# Designing a nanobody against a TfoX N-terminal domain-containing protein

The target is a TfoX N-terminal domain-containing protein from Intrasporangiaceae.

Target sequence: MTKPTDDGRAKFDVLVEELSAELDVQRASMFGMPSIKRRGGKAFAGLYGDDMVFKLDGPAHAEALSLEGAHLFEPMAGRPMKAWVQVPPAHEQRWLELAKAAEQALG

Starting nanobody, numbered sequentially along the chain: QLQLVESGGGLVQAGGSMRLSCAASGSIDGYGMGWHRQAPGKQRELVAAIGFGMTDYDDSVKGRFTISRDNTKNTVYLQMNSLKVEDTAVYYCARWGYEDLNEPGYWGQGTQVTVSS

Backbone model:
Amino acid sequence: MTKPTDDGRAKFDVLVEELSAELDVQRASMFGMPSIKRRGGKAFAGLYGDDMVFKLDGPAHAEALSLEGAHLFEPMAGRPMKAWVQVPPAHEQRWLELAKAAEQALG
Amino acid sequence: QLQLVESGGGLVQAGGSMRLSCAASGSIDGYGMGWHRQAPGKQRELVAAIGFGMTDYDDSVKGRFTISRDNTKNTVYLQMNSLKVEDTAVYYCARWGYEDLNEPGYWGQGTQVTVSS
């Protein structure tokens, strides 16, 4: 199962708090994943297991994919979601900037 | 064109149980499936979802409702126990694709569930 650990959930909660200080976002659920959406809008980030997934475009997408252990989000084997990049918690210090980039990419 | 047909709704007394079924005209294997509901005067909201290695429930139904699927029958179920008047709504079956997890790509026409006191 892809349930987050307590530690993973705690890191997600910190990220939501940090992001909320700068942007108008809400907690949401994206197919059972704890997620973050723009208020009144769509989700742009989620917690899959203990990894974050971010919906990105342009340079931020490429930069996120360059991180060691990052890959396209692929919840269905053989069917990667091209806009969503899965980033392991080893890069948690990058999560705030990636979340902001994902929110901005919503337009 | 995929079609989703809900059944099993109706009138039930508070505290009772009811099972909804959703028959798909095509394969649901590998896709996310879910149940949403829309109460009078409210927006449609997610009730339960299953797929992509995940299962989730709205807090208001957790412990009372169970989503399940039978991929060989292309059918999704919602078992509803300990029903409350607040559960009264039209219940919709939905299927997500793998391109956009924000909203489903296919919806059923809905089945009415009415919980009387």
């Amino acid at each position: 199962m892809t349930k987050p650990t307590d530690d993973g959930r705690a890191k997600f909660d910190v990220l939501v708090e940090e992001l909320s200080a700068e942007l108008d976002v809400q907690r949401a659920s994206m197919f059972g994943m704890p997620s973050i959406k723009r208020r009144g809008g769509k989700a742009f980030a989620g917690l899959y297991g203990d990894d974050m997934v971010f919906k990105l475009d342009g340079p931020a997408h490429a930069e996120a994919l360059s991180l060691e252990g990052a890959h396209l989000f692929e919840p269905m084997a053989g069917r990667p979601m091209k806009a969503w990049v899965q980033v392991p918690p080893a890069h948690e210090q990058r999560w705030l900037e990636l979340a902001k980039a994902a929110e901005q990419a919503l337009g | 064109q995929l079609q989703l047909v809900e059944s099993g709704g109706g009138l039930v007394q508070a505290g009772g149980s009811m099972r909804l079924s959703c028959a798909a005209s095509g394969s649901i294997d590998g896709y996310g499936m879910g149940w949403h509901r829309q109460a009078p005067g409210k927006q449609r909201e997610l009730v339960a979802a299953i797929g992509f290695g995940m299962t989730d429930y709205d807090d208001s139904v957790k412990g009372r409702f169970t989503i399940s699927r039978d991929n060989t029958k292309n059918t999704v179920y919602l078992q509803m126990n300990s029903l409350k008047v607040e559960d009264t709504a039209v219940y919709y079956c939905a299927r997500w694709g793998y391109e956009d997890l924000n909203e489903p790509g296919y919806w059923g026409q809905g089945t009415q569930v009415t919980v009387s006191s």

Every structure and binding outcome described here is a computed prediction rather than a measurement.

## CDR3 and CDR1

What does L101M do in the binder's CDR3?

Prediction: Predicted affinity rises, and this variant becomes the running best. Leucine rests against target M30 and M81. Methionine keeps both and also reaches target M33, F73 and W84, so its longer, flexible chain probably fits this hydrophobic patch better. Elsewhere, binder E99 meets target M81, while contacts with target P75 and M76 are lost.

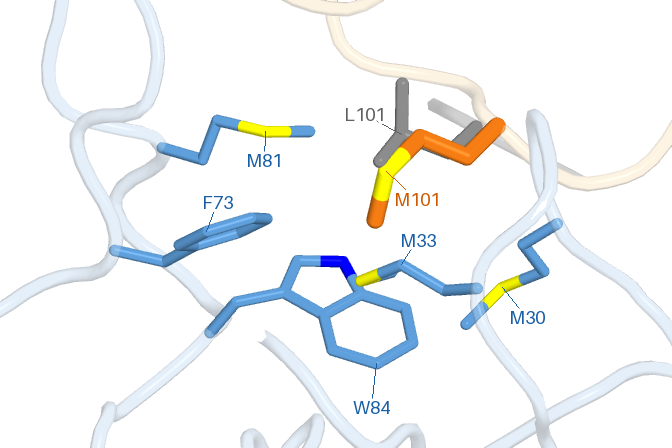
L101M beside target M30, M33, F73, M81 and W84, with the old side chain gray, the new one orange and target residues blue. Only one of the repeated predictions is pictured each time, with dashes for its possible hydrogen bonds; only those that persist from model to model count as bonds in the text.

What happens when G32W in CDR1 is paired with N102Y in CDR3?

Prediction: The variant is expected to be a much weaker binder. Beforehand, binder G32 grazes target F31, and binder N102 lies against target K42 and A43, hydrogen-bonding to the A43 backbone. The variant cannot be placed reliably on the target. Either large ring might crowd the interface, but neither can be singled out.

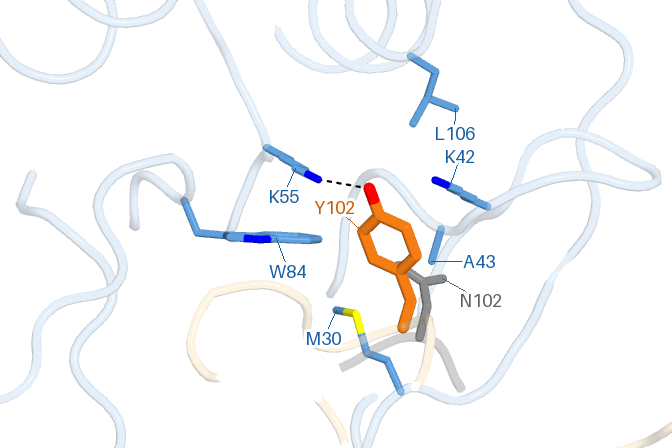
N102Y with target K42, A43 and nearby residues.

## CDR2 and CDR3 around target F31

How does M54G in CDR2 fare?

Prediction: It comes out ahead in the prediction and is carried forward. Methionine contacts target M1, F31, M33 and Y48, whereas glycine only brushes M1 and F31. However, new backbone hydrogen bonds join binder G53 to target M1 and binder T55 to target G32. Removing the side chain may let the loop's backbone settle closer.

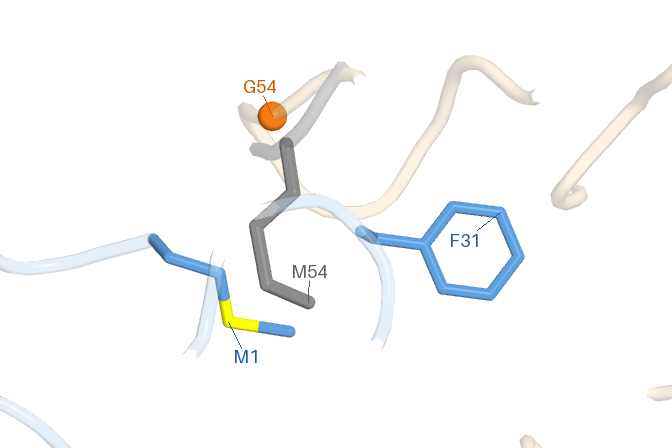
M54G near target M1 and F31, with the old binder laid onto the new pose.

What is the effect of D56S, further along CDR2?

Prediction: Predicted affinity falls sharply. Aspartate hydrogen-bonds to target S29 and to the backbone of target F31 and G32, while serine hardly reaches any of them. A short hydroxyl side chain probably cannot replace a carboxylate that accepts several hydrogen bonds at once.

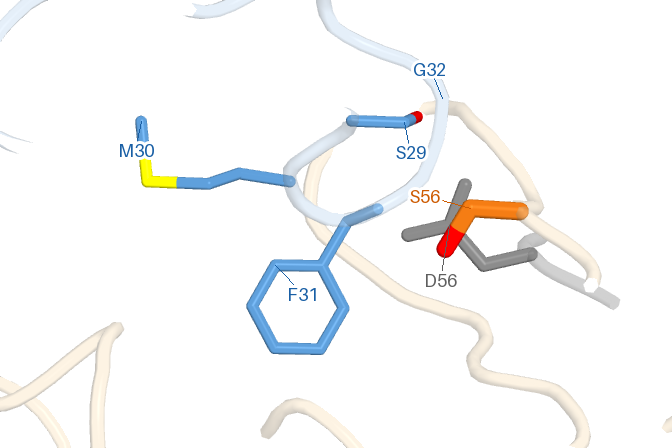
D56S beside target S29, M30, F31 and G32.

What about W96N and N102V together in CDR3?

Prediction: The pair comes out far behind in the prediction. In the running best, binder W96 leans on target F31, and binder N102 bonds to the backbone of target A43. The mutations remove an aromatic surface and a polar amide, respectively. Either could matter, but the modelled complex is too uncertain to show new contacts.

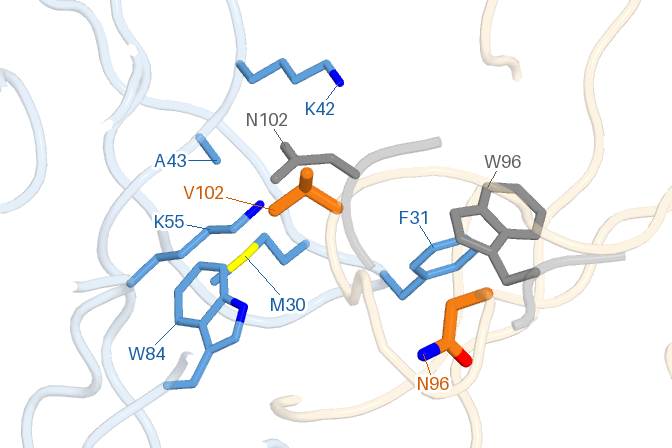
W96N and N102V with target F31, K42, A43 and their neighbours.

Does combining G54S in CDR2 with E99T in CDR3 change the picture?

Prediction: A weaker binder is expected. Serine adds a hydrogen bond to the backbone of target F31, but the backbone bonds that arrived with M54G disappear. At binder position 99, packing against target K82 gives way to faint contact with target M81 and W84. Binder D100 gains a salt bridge to target K55 and a hydrogen bond to W84, so new polar contacts alone do not ensure a gain.

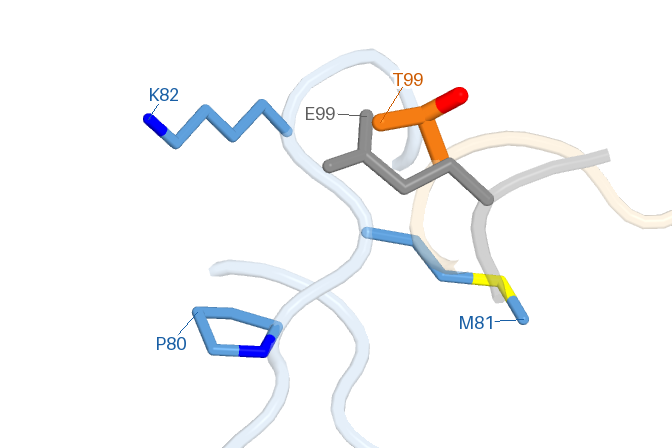
E99T beside target P80, M81 and K82.

How do G51Q and D56S behave together in CDR2?

Prediction: Predicted affinity falls. Glutamine packs against target F31, which glycine only skimmed, and serine also contacts it. However, the hydrogen bonds of binder D56 are gone, and binder F52 loses target F31. The earlier result for D56S alone makes the missing aspartate a likely cause.

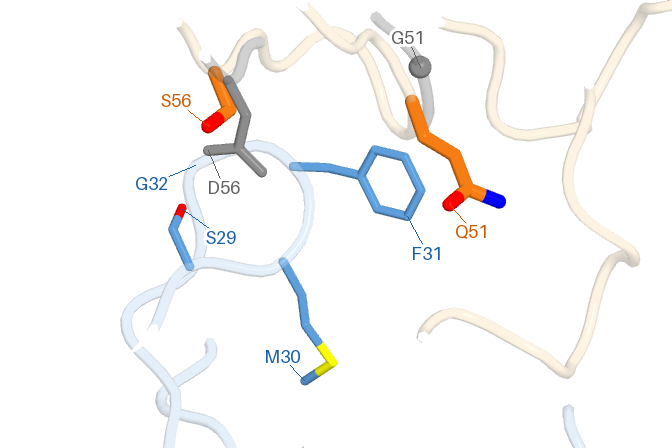
G51Q and D56S beside target S29, M30, F31 and G32.

What follows from N102M plus E103G in CDR3?

Prediction: This variant lands far behind the running best in the prediction. Methionine keeps contact with target K42 but loses A43, and glycine gives up glutamate's light touch on K42. Losing a negative charge near that lysine, or loosening the loop, might contribute, though this variant cannot separate the mutations.

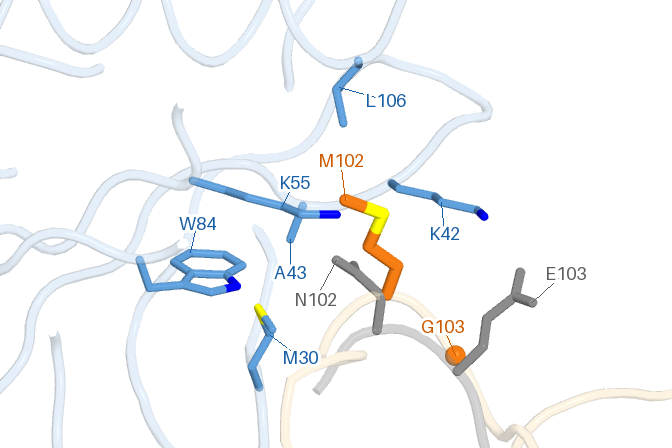
N102M and E103G with target K42, A43 and surrounding residues.

What does A49W do in CDR2?

Prediction: Predicted affinity falls steeply. Alanine already sits against target F31, so there may be no room for tryptophan. That remains an inference, because no dependable bound arrangement emerges for the variant.

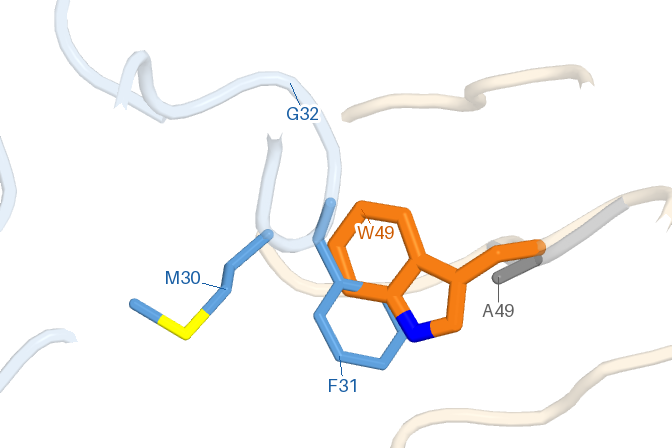
A49W near target M30, F31 and G32, with the variant laid onto the earlier design's pose.

## CDR1 near target M76 and R79

How does the design respond to G30A in CDR1?

Prediction: Predicted affinity is about level, and the running best stays. Glycine grazes target M76 and R79, while alanine makes fuller contact with R79. Binder T55 also gains a backbone hydrogen bond to target F31, yet these additions bring no clear benefit.

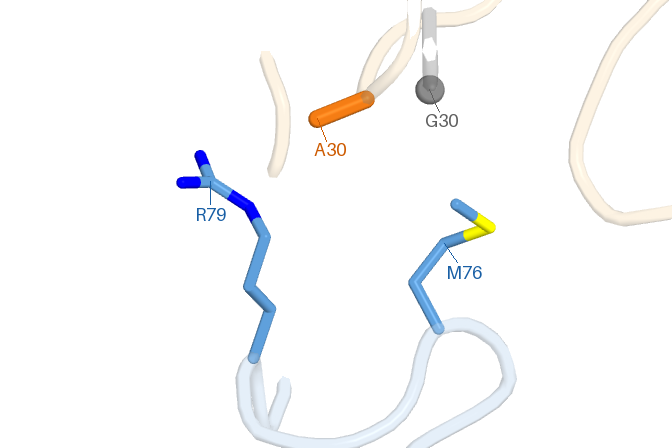
G30A beside target M76 and R79.

And G30N at the same position?

Prediction: It roughly ties in the prediction and is not kept. Asparagine contacts target M76 and R79, its backbone hydrogen-bonds to R79, and the same binder T55 bond appears. The contacts do not explain the unchanged outcome, but the position seems to tolerate modest side chains.

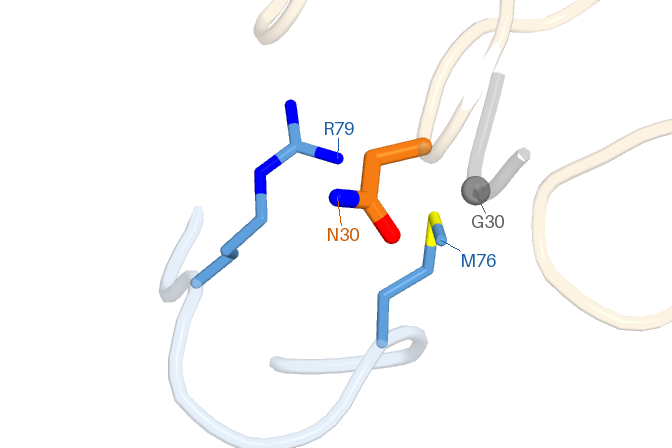
G30N beside target M76 and R79.

## The loops facing target K42, F31 and K82

What does N102M do by itself in CDR3?

Prediction: The variant is expected to be a weaker binder. Methionine still lies against target K42 and A43, but the hydrogen bond to A43 is lost and CDR2 contacts shift. A longer, nonpolar chain may suit this site poorly. The drop is smaller than with N102M and E103G together, suggesting that E103G adds a cost in that pair.

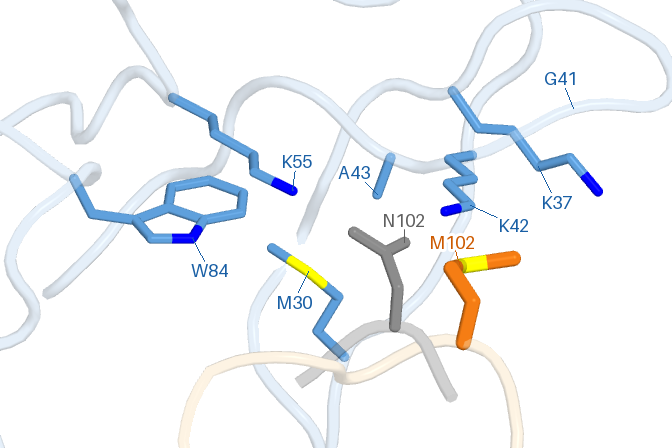
N102M with target G41, K42, A43 and nearby residues.

How does G32N in CDR1 fare alongside E103T in CDR3?

Prediction: Predicted affinity rises, and both mutations join the running best. Asparagine rests against target F31, which glycine scarcely reached, while threonine, like glutamate, only brushes target K42. Binder Y31 gains a hydrogen bond to target R79, and binder F52 trades target M76 for M33 and F73. Better packing may outweigh the loss of backbone bonds to target M1 and G32, but neither mutation can take sole credit.

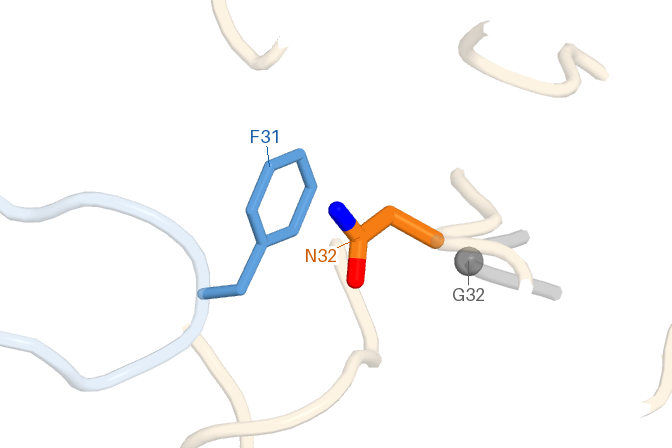
G32N beside target F31.

What is the effect of N102D in CDR3?

Prediction: Expected binding strength is about the same, so asparagine stays. Aspartate keeps target K42 but loses both the packing and the hydrogen bond with target A43. That bond therefore seems dispensable here. Compact size and polarity may matter more, or the negative charge near the lysine may compensate.

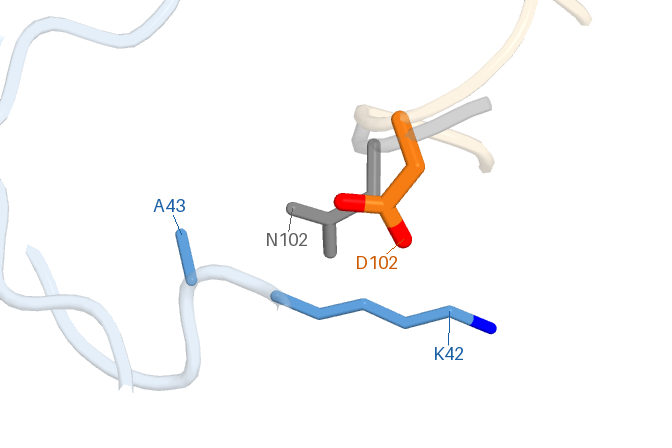
N102D beside target K42 and A43.

What does D56S do in CDR2 of the current running best?

Prediction: It comes out behind in the prediction. The hydrogen bonds to target S29, F31 and G32 again give way to glancing contact. No other contacts change, which strengthens the inference that aspartate's own bonds matter.

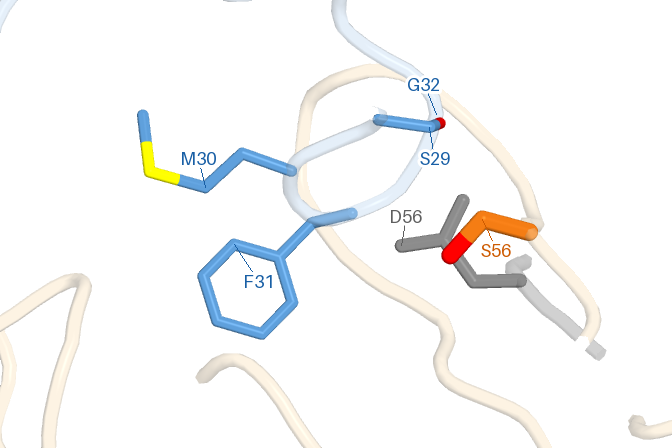
D56S with target S29, M30, F31 and G32.

What about N32I in CDR1 with E99D in CDR3?

Prediction: A much weaker binder is expected. Isoleucine still contacts target F31. Glutamate lies against target M81 and K82 and bonds to the backbone of K82 and A83, whereas the shorter aspartate keeps only the M81 contact and the K82 bond. Binder F52 also loses target M33 and F73, and binder G53 loses a backbone bond to target F31. Reduced reach, a branched side chain disturbing CDR2, or both could be responsible.

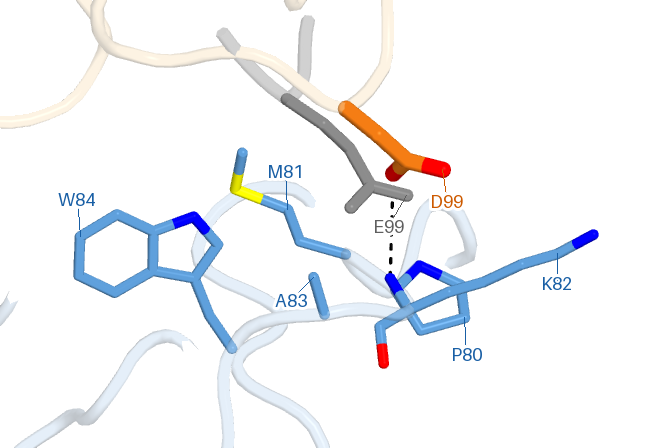
E99D beside target M81, K82, A83 and their neighbours.

## The surfaces around target M33 and R79

What happens with G53A in CDR2 and Y98E in CDR3?

Prediction: The pair comes out ahead in the prediction and is carried forward. Alanine keeps the backbone hydrogen bond to target F31 and adds contact with target G32 and M33. Glutamate gives up tyrosine's contacts with target M76 and M81 but forms a salt bridge with target R79, against which binder Y31 now packs instead of hydrogen-bonding. The added methyl group and the charge pairing are both plausible contributors.

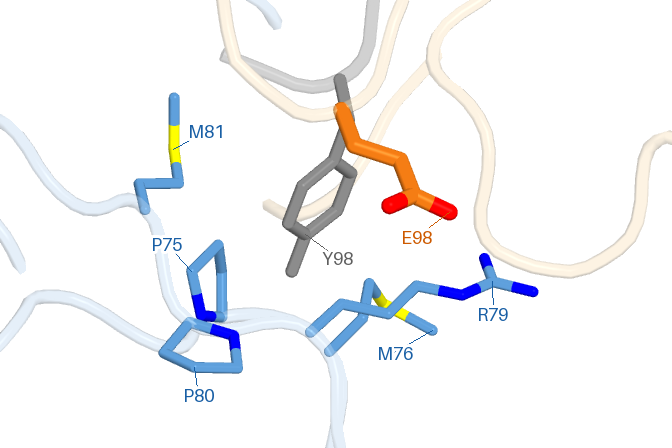
Y98E beside target M76, R79, M81 and nearby residues.

How does F52Y in CDR2 fare?

Prediction: Predicted affinity falls a long way. Phenylalanine nestles among target F31, M33, Y48, F73 and P75, while tyrosine loses F31 and M33. Its hydroxyl is probably hard to accommodate in this largely nonpolar site and may displace the ring.

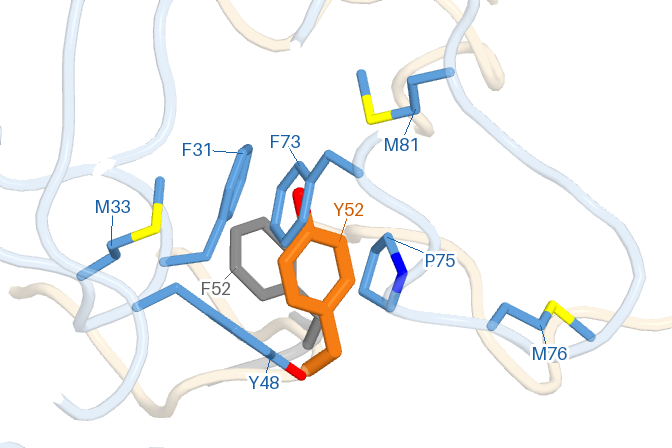
F52Y among target F31, M33, Y48, F73 and P75.

## The whole interface

The overall best design carries G32N, G53A, M54G, Y98E, L101M and E103T. It is expected to be a much stronger binder than the starting nanobody, and its interface is modelled with confidence.

Final sequence: QLQLVESGGGLVQAGGSMRLSCAASGSIDGYNMGWHRQAPGKQRELVAAIGFAGTDYDDSVKGRFTISRDNTKNTVYLQMNSLKVEDTAVYYCARWGEEDMNTPGYWGQGTQVTVSS

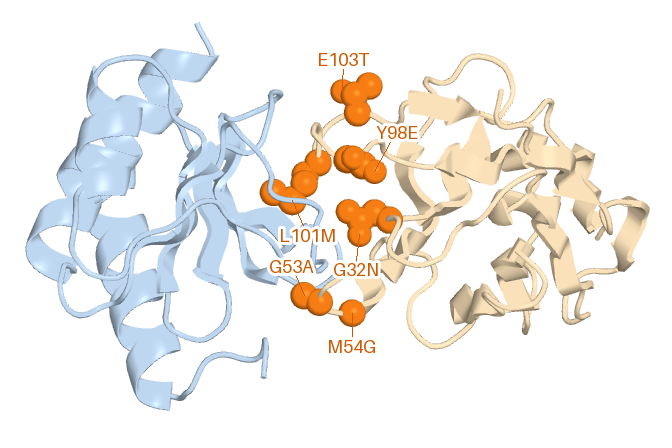
The final complex, with the target pale blue, the binder pale orange and side chains that differ from the start as orange spheres.

What does this target want from a binder?

The predictions favor surrounding target F31, here with binder N32, A49, F52, D56, W96 and M101. Single mutations give the clearest preferences in the binder: phenylalanine at 52 and flexible methionine at 101 for the hydrophobic surfaces, small residues at 49 and 54, and aspartate at 56 to hydrogen-bond with target S29, F31 and G32.

Around that core, they favor a compact polar residue, asparagine or aspartate, at binder position 102 beside target K42. Binder E98 pairs with target R79, and binder E99 reaches the backbone of target K82. Support for these glutamates, as for binder N32, A53, W96 and T103, comes only from paired mutations. Binder position 30 accepts glycine, alanine or asparagine about equally.

The binder mutations to avoid, according to the predictions, are A49W, F52Y, D56S and N102M. With less certainty about individual blame, the same goes for bulky hydrophobic residues at 32, loss of the aromatic ring at 96, a shorter side chain at 99 and glycine at 103.